Target, the regulatory protein RecX from Ferrovum: MTTLRERALRLLARREYTRHGLALRLKQEVAACVDLEALLDQLERQGYLSDQRAAEALLRKHAERHGVLRLRQDFQQQGVPAALAASLLEEARAHELKAGQAVWARKFGQFPETAADRARQMRYLTNRGFSRSTIAAVLGGDGEEDGG

Starting design, a 79-residue minibinder: LNEPQRVRQRIIKEYIQLMMEGLSRDVAEYKRQGAPEEDIRRAQDMHATYAEFYKLVAAATADNLFSIIGDLRAWEDRQ

A model of the two together, with the target as the first chain:
Amino acid sequence: MTTLRERALRLLARREYTRHGLALRLKQEVAACVDLEALLDQLERQGYLSDQRAAEALLRKHAERHGVLRLRQDFQQQGVPAALAASLLEEARAHELKAGQAVWARKFGQFPETAADRARQMRYLTNRGFSRSTIAAVLGGDGEEDGG
Amino acid sequence: LNEPQRVRQRIIKEYIQLMMEGLSRDVAEYKRQGAPEEDIRRAQDMHATYAEFYKLVAAATADNLFSIIGDLRAWEDRQ
């Protein structure tokens, strides 16, 4: 007979969860989550459950794949506390150019030769959550537009 | 092991201990109820397999901890 704690530990053994995220996942797996809040409190006291570590893991997961806008959305969806999210988003912003360059190199590797090609590359990077300023810096020659 | 990896190692060690304790209770209950010997042997074999995974997790390095956890989960899914 599998207890709620056993299920929670199996999940946490695989990856970090926010408190909110673990609660949602356990409710999806078990129809009746008896004493869920007490279990989550206990896991936090043991250091097994940590919003800080989960948010940092999300930051690391997105650092080579997405821009800051996507990370902010995920922090909101996972219930990361606002102050923690703001701190980690500041860190992500400092590294967004490097992440954007890595994503661009992997997907395209060639600077756009036509306006249509530039629009396609910009759309792809926008869909991955990169800011407009980062996209401009990655694609080059766009930092000082004349008003076009 | 860095701190997140050390925490994960502790989590999976406790998980394995809980599973082994449950299996030990299952064996005692099976014997009391006169369950088929094959059911008792299967529970004892599962207990032994968890004990082996406990040893692997306790000795894990940063390079192999996730692989060991993945192997445990794959084995569990086959049970």
């Amino acid at each position: 007979m599998t207890t709620l704690r056993e299920r929670a530990l199996r999940l946490l053994a695989r990856r970090e969860y926010t408190r909110h995220g673990l609660a949602l996942r356990l409710k999806q797996e078990v129809a009746a989550c008896v004493d869920l809040e007490a279990l989550l409190d206990q896991l936090e006291r043991q250091g097994y459950l940590s919003d800080q570590r989960a948010a940092e893991a999300l930051l690391r997961k997105h650092a080579e794949r997405h821009g800051v806008l996507r990370l902010r959305q995920d922090f909101q969806q996972q219930g990361v506390p606002a102050a923690l999210a703001a701190s980690l988003l500041e860190e992500a912003r400092a590294h967004e150019l490097k992440a954007g360059q890595a994503v661009w190199a992997r997907k395209f590797g060639q600077f756009p030769e036509t306006a249509a090609d530039r629009a396609r590359q910009m759309r792809y990077l926008t869909n991955r959550g990169f800011s407009r300023s980062t996209i401009a810096a990655v694609l080059g020659g766009d930092g000082e537009e004349d008003g076009g | 092991l860095n701190e997140p990896q050390r925490v994960r190692q502790r989590i999976i060690k406790e998980y394995i201990q809980l599973m082994m304790e449950g299996l030990s209770r299952d064996v005692a209950e099976y014997k009391r109820q006169g369950a088929p010997e094959e059911d008792i042997r299967r529970a004892q074999d599962m207990h032994a397999t968890y004990a082996e995974f406990y040893k692997l997790v306790a000795a894990a390095t940063a390079d192999n901890l996730f692989s060991i956890i993945g192997d445990l989960r794959a084995w569990e899914d086959r049970q």

The site on RecX centres on a helix bearing R5, E6, L9, R10, L12, A13 and R14, with Q46, Y48 and R53 alongside. Target L9, L12, A13 and Y48 form a largely nonpolar patch with a charged border. The binder covers it with helix 1, while its helix 3 reaches target R14. The structures are predicted, and the binding outcomes are computed from them, not measured. Each round is built on and compared with the incumbent, the best design so far.

## Round 1: R8→Y/R10→I

For binding to the target, R8→Y/R10→I is predicted to be strongly detrimental. In helix 1, binder R8 hydrogen-bonds to the backbone of target A13 and R14. The tyrosine bonds to the backbone of target E16 instead and lies against L12, A13, R15 and E16. Binder R10 only grazes target Q46 and Y48, whereas I10 rests on Y48, which binder V7 no longer contacts. The two effects cannot be separated, and neither edit is kept.

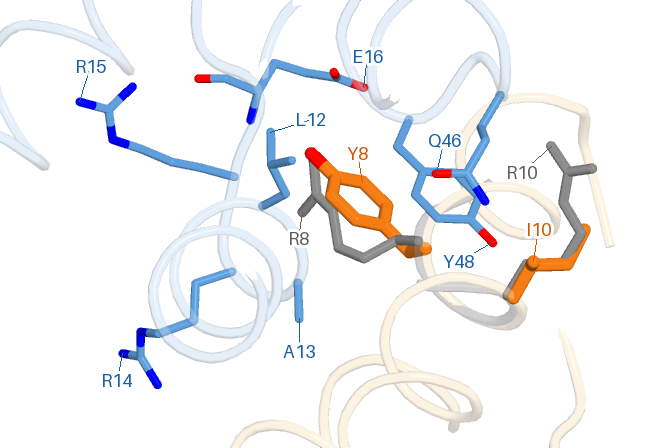
R8→Y/R10→I, with old side chains in gray, new ones in orange, and target residues, including A13, R14, E16 and Y48, in blue. The close-ups each come from a single predicted structure, whose polar contacts are dashed; the text goes by what most predictions agree on, which may be fewer bonds.

## Round 2: V7→S

Introducing V7→S is expected to lower binding. Binder V7, in helix 1, sits against target Y48 and R53, while serine retains only R53. Several neighbouring contacts also shift, but the likely cost is the loss of a nonpolar partner for the aromatic ring. Valine stays.

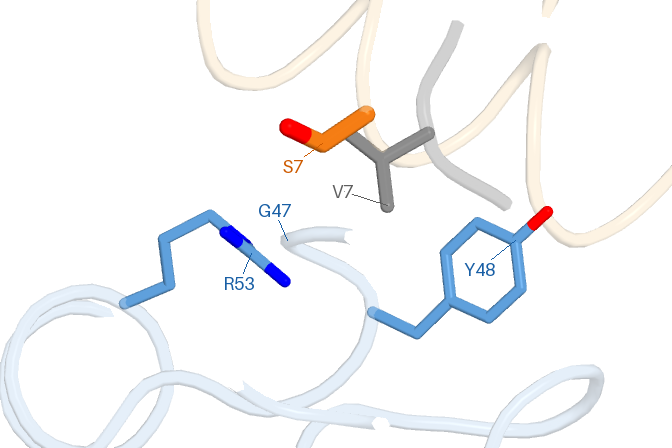
V7→S beside target G47, Y48 and R53.

## Round 3: I12→K

Predicted affinity following I12→K turns out much lower. Both side chains reach from helix 1 to target A13, so the contacts alone do not explain the drop. A positive charge may be poorly suited to a nonpolar spot near several target arginines. The edit is dropped.

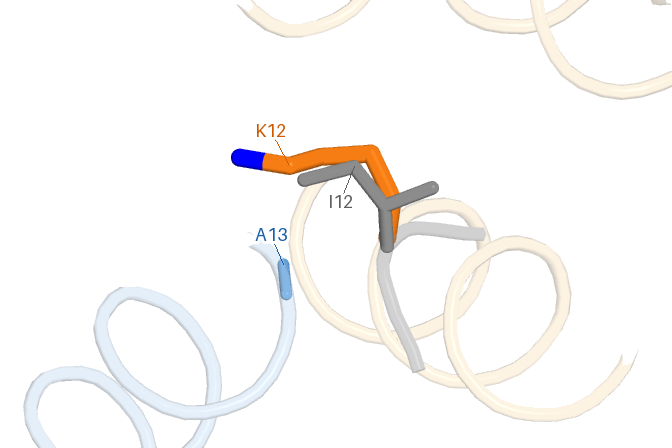
I12→K beside target A13.

## Round 4: I11→K

For modelled binding, I11→K is highly detrimental. Binder I11 projects from helix 1 onto target L9, L12, A13 and Y48. The lysine variant cannot be placed reliably, so its contacts are unknown, although burying a charge in this patch would plausibly be costly. The incumbent stands.

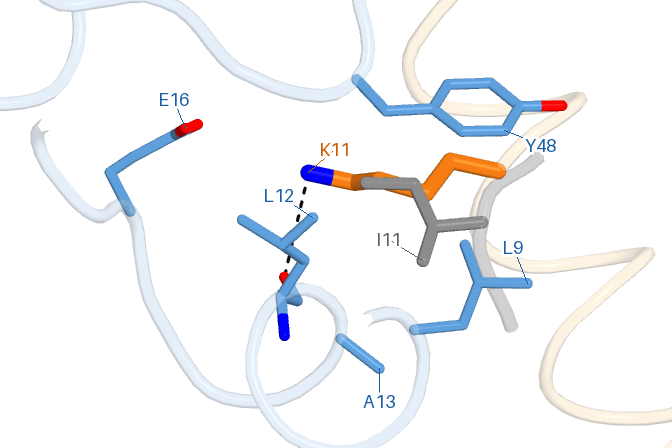
I11→K with target L9, L12, A13, E16 and Y48.

## Round 5: I11→R/L18→P

Introducing I11→R/L18→P is predicted to lower binding sharply. In the incumbent, I11 covers the nonpolar patch and L18 touches target E6; the variant has no dependable bound arrangement. Arginine brings bulk and charge to the patch, and proline can disrupt helix 1, so either could be responsible. Both are discarded.

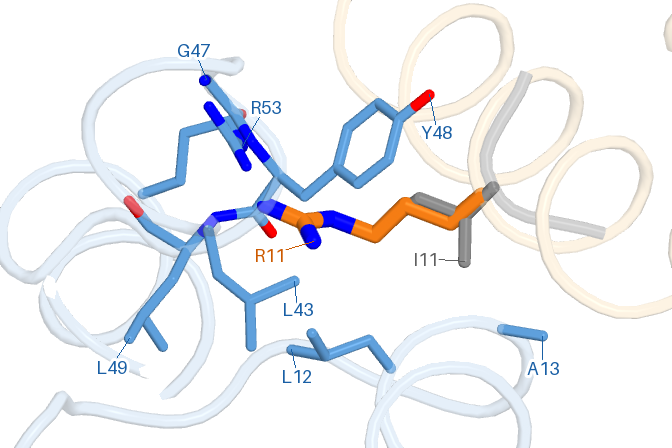
I11→R, with the variant laid onto the incumbent's pose, near target L12, A13, Y48 and R53.

## Round 6: I11→Y/E76→Q

Computed affinity following I11→Y/E76→Q is far lower. Binder E76, in helix 3, only brushes target R10, whereas I11 lies at the centre of the interface. A tyrosine may be too large there, but the variant's placement is uncertain and neither edit is tested alone. The starting design remains the incumbent.

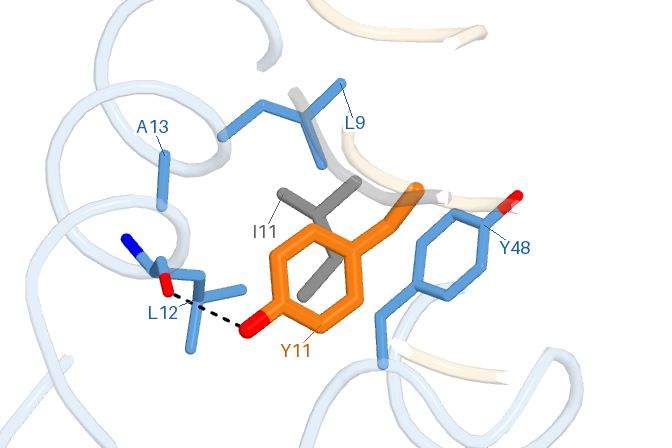
I11→Y with target L9, L12, A13 and Y48.

## Round 7: F66→M

For binding to the target, F66→M is predicted to be beneficial. Binder F66, in helix 3, makes no consistent contact with RecX, but methionine settles against target R14. Its flexible side chain probably adapts to the aliphatic part of the arginine more readily than a rigid ring does. Binder M19 also gains a contact with target E6. This variant becomes the incumbent.

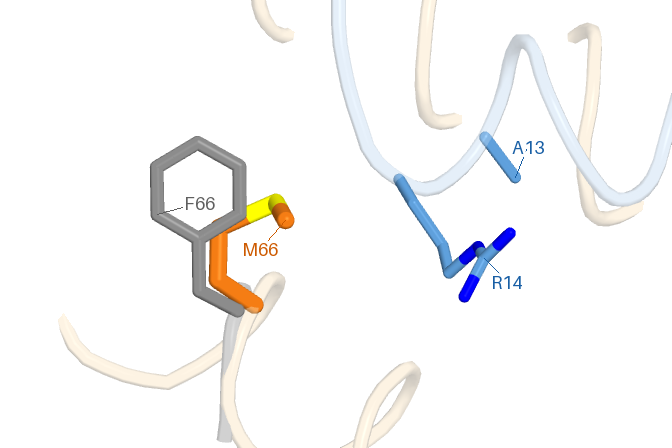
F66→M beside target A13 and R14.

## Round 8: I11→A

Introducing I11→A is expected to leave binding essentially intact. Alanine keeps the contacts with target A13 and Y48 but gives up L9 and L12. Elsewhere, binder R8 loses a salt bridge to target E16, binder E14 a hydrogen bond to target Q46, and binder Y15 its contact with target L9. A small nonpolar side chain apparently suffices at position 11. With no clear gain, the incumbent retains I11.

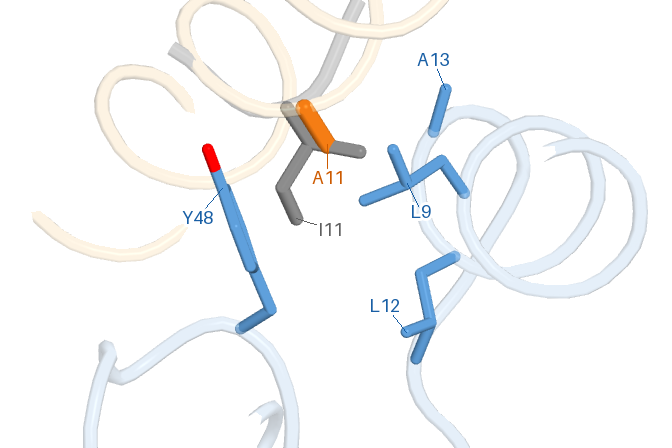
I11→A with target L9, L12, A13 and Y48.

## Round 9: I11→A/E14→H

Modelled affinity following I11→A/E14→H turns out lower. Binder A11 again touches target A13 and Y48. Binder E14, in helix 1, forms a salt bridge with target R5, lies against L9 and hydrogen-bonds to Q46 and Y48; histidine keeps only L9 and Y48 as partners. Because I11→A alone changes little, the histidine is the probable cause. The pair is not kept.

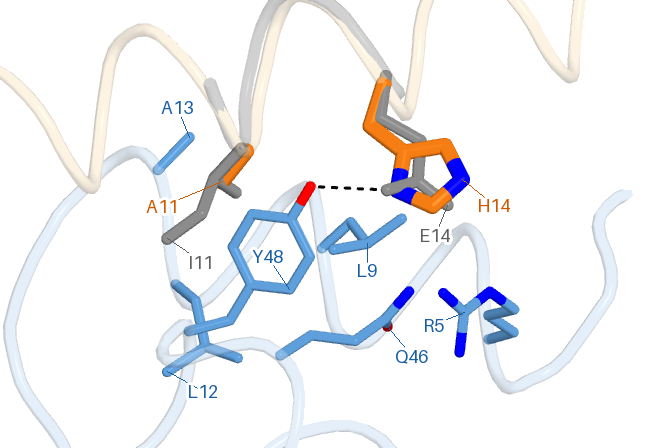
I11→A/E14→H with target R5, L9, A13, Q46 and Y48.

## Round 10: E14→Q

For predicted binding, E14→Q is strongly detrimental. Glutamine still touches target L9 and Y48 and bonds to Q46. However, the hydrogen bond to target Y48 disappears, and the salt bridge to target R5 becomes an ordinary hydrogen bond. Replacing an acceptor oxygen with an amide NH2 may spoil the pairing with Y48, and the lost charge may also count in this design. E14 stays.

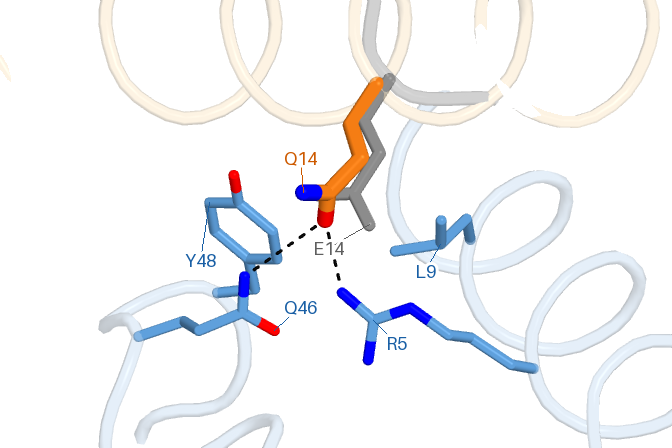
E14→Q with target R5, L9, Q46 and Y48.

## Round 11: L18→F

Introducing L18→F is predicted to lower binding greatly. In the incumbent, L18 of helix 1 lies across target R5 and E6. Phenylalanine meets only E6, and binder Y15 and M19 both lose touch with that residue. This suggests that the larger ring disturbs the fit of its neighbours. Leucine is retained.

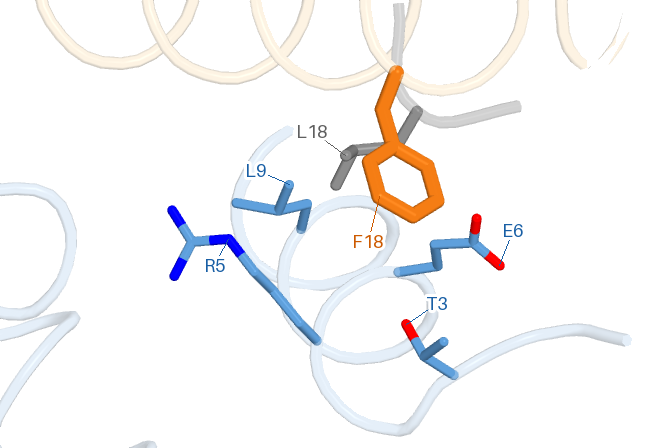
L18→F near target T3, R5, E6 and L9.

## Round 12: Y15→K

Computed affinity following Y15→K is much lower. Binder Y15, in helix 1, spans target E6, L9 and R10. Lysine keeps the last two but loses E6, despite their opposite charges. Binder L18 also parts from target E6, and the salt bridge between binder R8 and target E16 is lost. The broad ring probably supplies coverage that a slender cation beside target R10 cannot. The incumbent is unchanged.

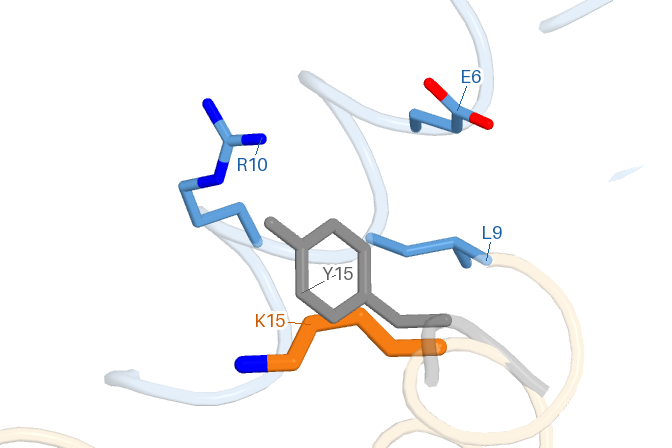
Y15→K with target E6, L9 and R10.

## Round 13: I11→A/R73→I

For binding to the target, I11→A/R73→I is modelled as beneficial. Binder R73, in helix 3, touches target R14 and so holds two positive charges close together. Isoleucine removes that pairing and rests against both target R10 and R14. Binder A11 keeps target A13 and Y48, with the same losses as in round 8. Since I11→A alone is about neutral on the same incumbent, the gain most likely comes from R73→I. Both edits are carried forward.

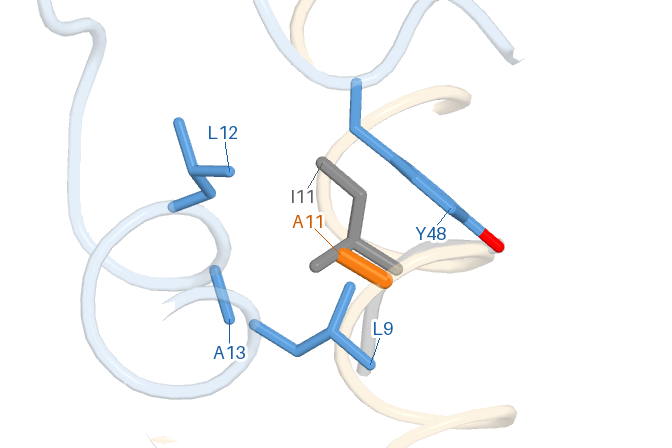
The I11→A edit of this pair, with target L9, L12, A13 and Y48.

## Round 14: E38→A

Introducing E38→A is expected to leave binding much as it is. Position 38 lies in binder helix 2, and neither glutamate nor alanine makes a lasting contact with RecX, which fits the lack of effect. The edit is not adopted.

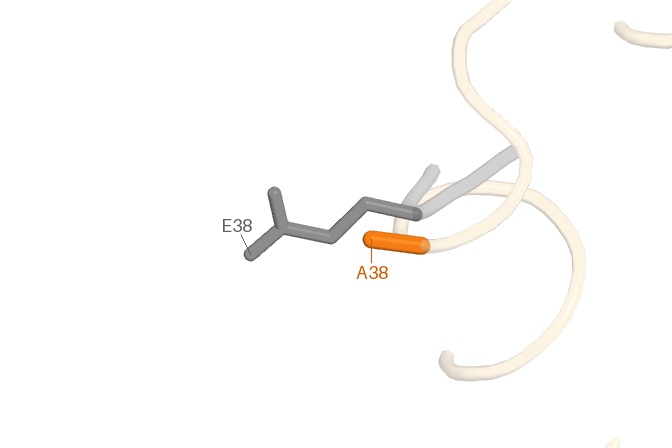
E38→A, with no target residue near enough to be drawn.

## Round 15: R10→F/E14→I

Predicted affinity following R10→F/E14→I turns out lower. In this incumbent, binder R10 hydrogen-bonds to the backbone of target Q46 and leans on Y48; phenylalanine preserves only the Y48 contact. Isoleucine at position 14 still touches target L9 but cannot bond to R5 or Y48. Binder A11 also loses target A13. The missing polar interactions are a plausible cause, though neither edit is isolated. Both are dropped.

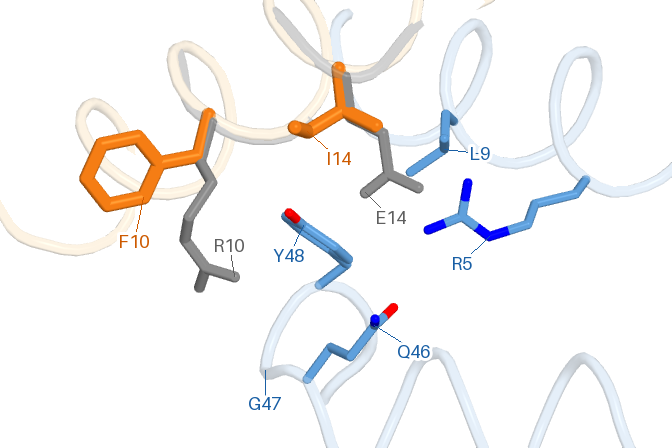
R10→F/E14→I with target R5, L9, Q46, G47 and Y48.

## Round 16: E14→T

For computed binding, E14→T is about neutral. Threonine gives up the salt bridge to target R5 but keeps the contact with L9 and the hydrogen bond to Y48. The negative charge therefore seems dispensable, at least in this incumbent. Histidine also bonds to target Y48 yet fares worse in round 9, so side-chain size or the rest of the design probably matters too. E14 remains.

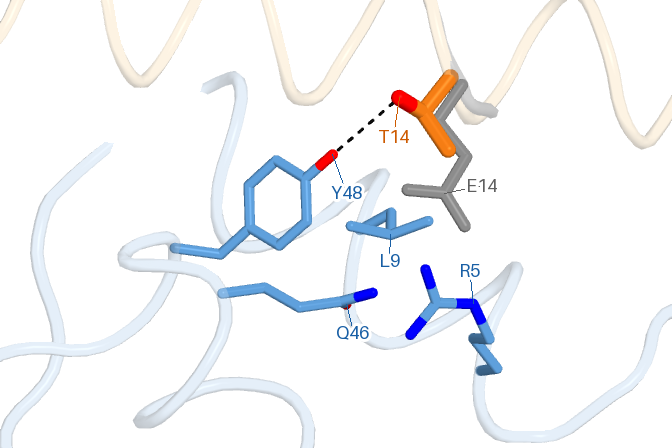
E14→T with target R5, L9, Q46 and Y48.

## Round 17: M19→R

Introducing M19→R is predicted to leave binding roughly intact. Binder M19, in helix 1, lies against target T2 and E6 at the edge of the site. Arginine exchanges those contacts for a salt bridge with E6, and the trade appears about even. The incumbent keeps methionine.

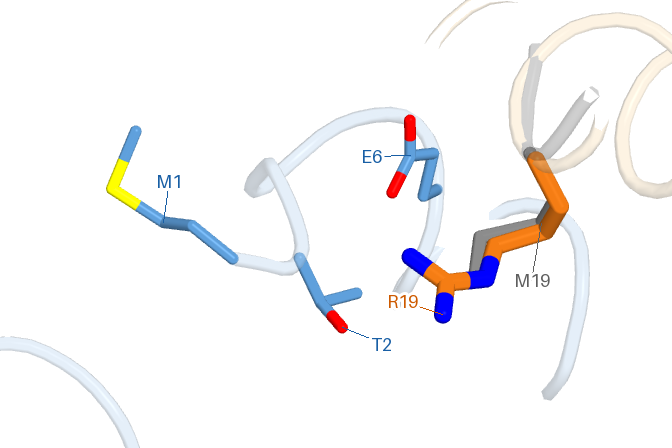
M19→R near target M1, T2 and E6.

## The best design and the target's preferences

The best design overall is the round 13 variant, carrying I11→A/F66→M/R73→I: LNEPQRVRQRAIKEYIQLMMEGLSRDVAEYKRQGAPEEDIRRAQDMHATYAEFYKLVAAATADNLMSIIGDLIAWEDRQ

Its predicted binding is far better than that of the starting design, and its interface is modelled with confidence. Helix 1 covers the nonpolar patch, while helix 3 places M66 and I73 against target R14 and forms salt bridges from E76 and D77 to target R10.

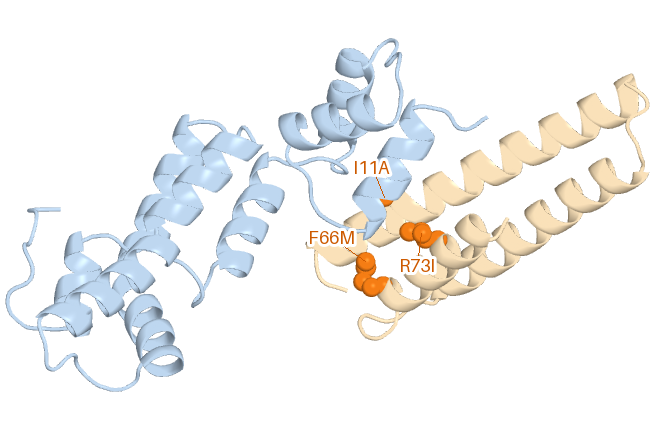
The final complex, with the target in pale blue, the binder in pale orange and the side chains that differ from the start as orange spheres.

In binder helix 1, the predictions favor nonpolar side chains facing target A13 and Y48: valine at 7, alanine or isoleucine at 11, and isoleucine at 12. Tyrosine at 15 and leucine at 18 suit the surface around target E6. Position 14 does best with glutamate or, in the final background, threonine, each touching target L9 and hydrogen-bonding to Y48. Position 19 accepts methionine or arginine. The binder arginines at 8 and 10 appear worth keeping, although they are changed only in paired edits. In helix 3, the predictions favor methionine at 66 and isoleucine at 73 against the target's arginines.

The modelled outcomes argue against serine at 7, lysine at 11, 12 or 15, glutamine or histidine at 14, and phenylalanine at 18. Less directly, they disfavor bulky residues at 11 and a positive charge at 73, next to target R14.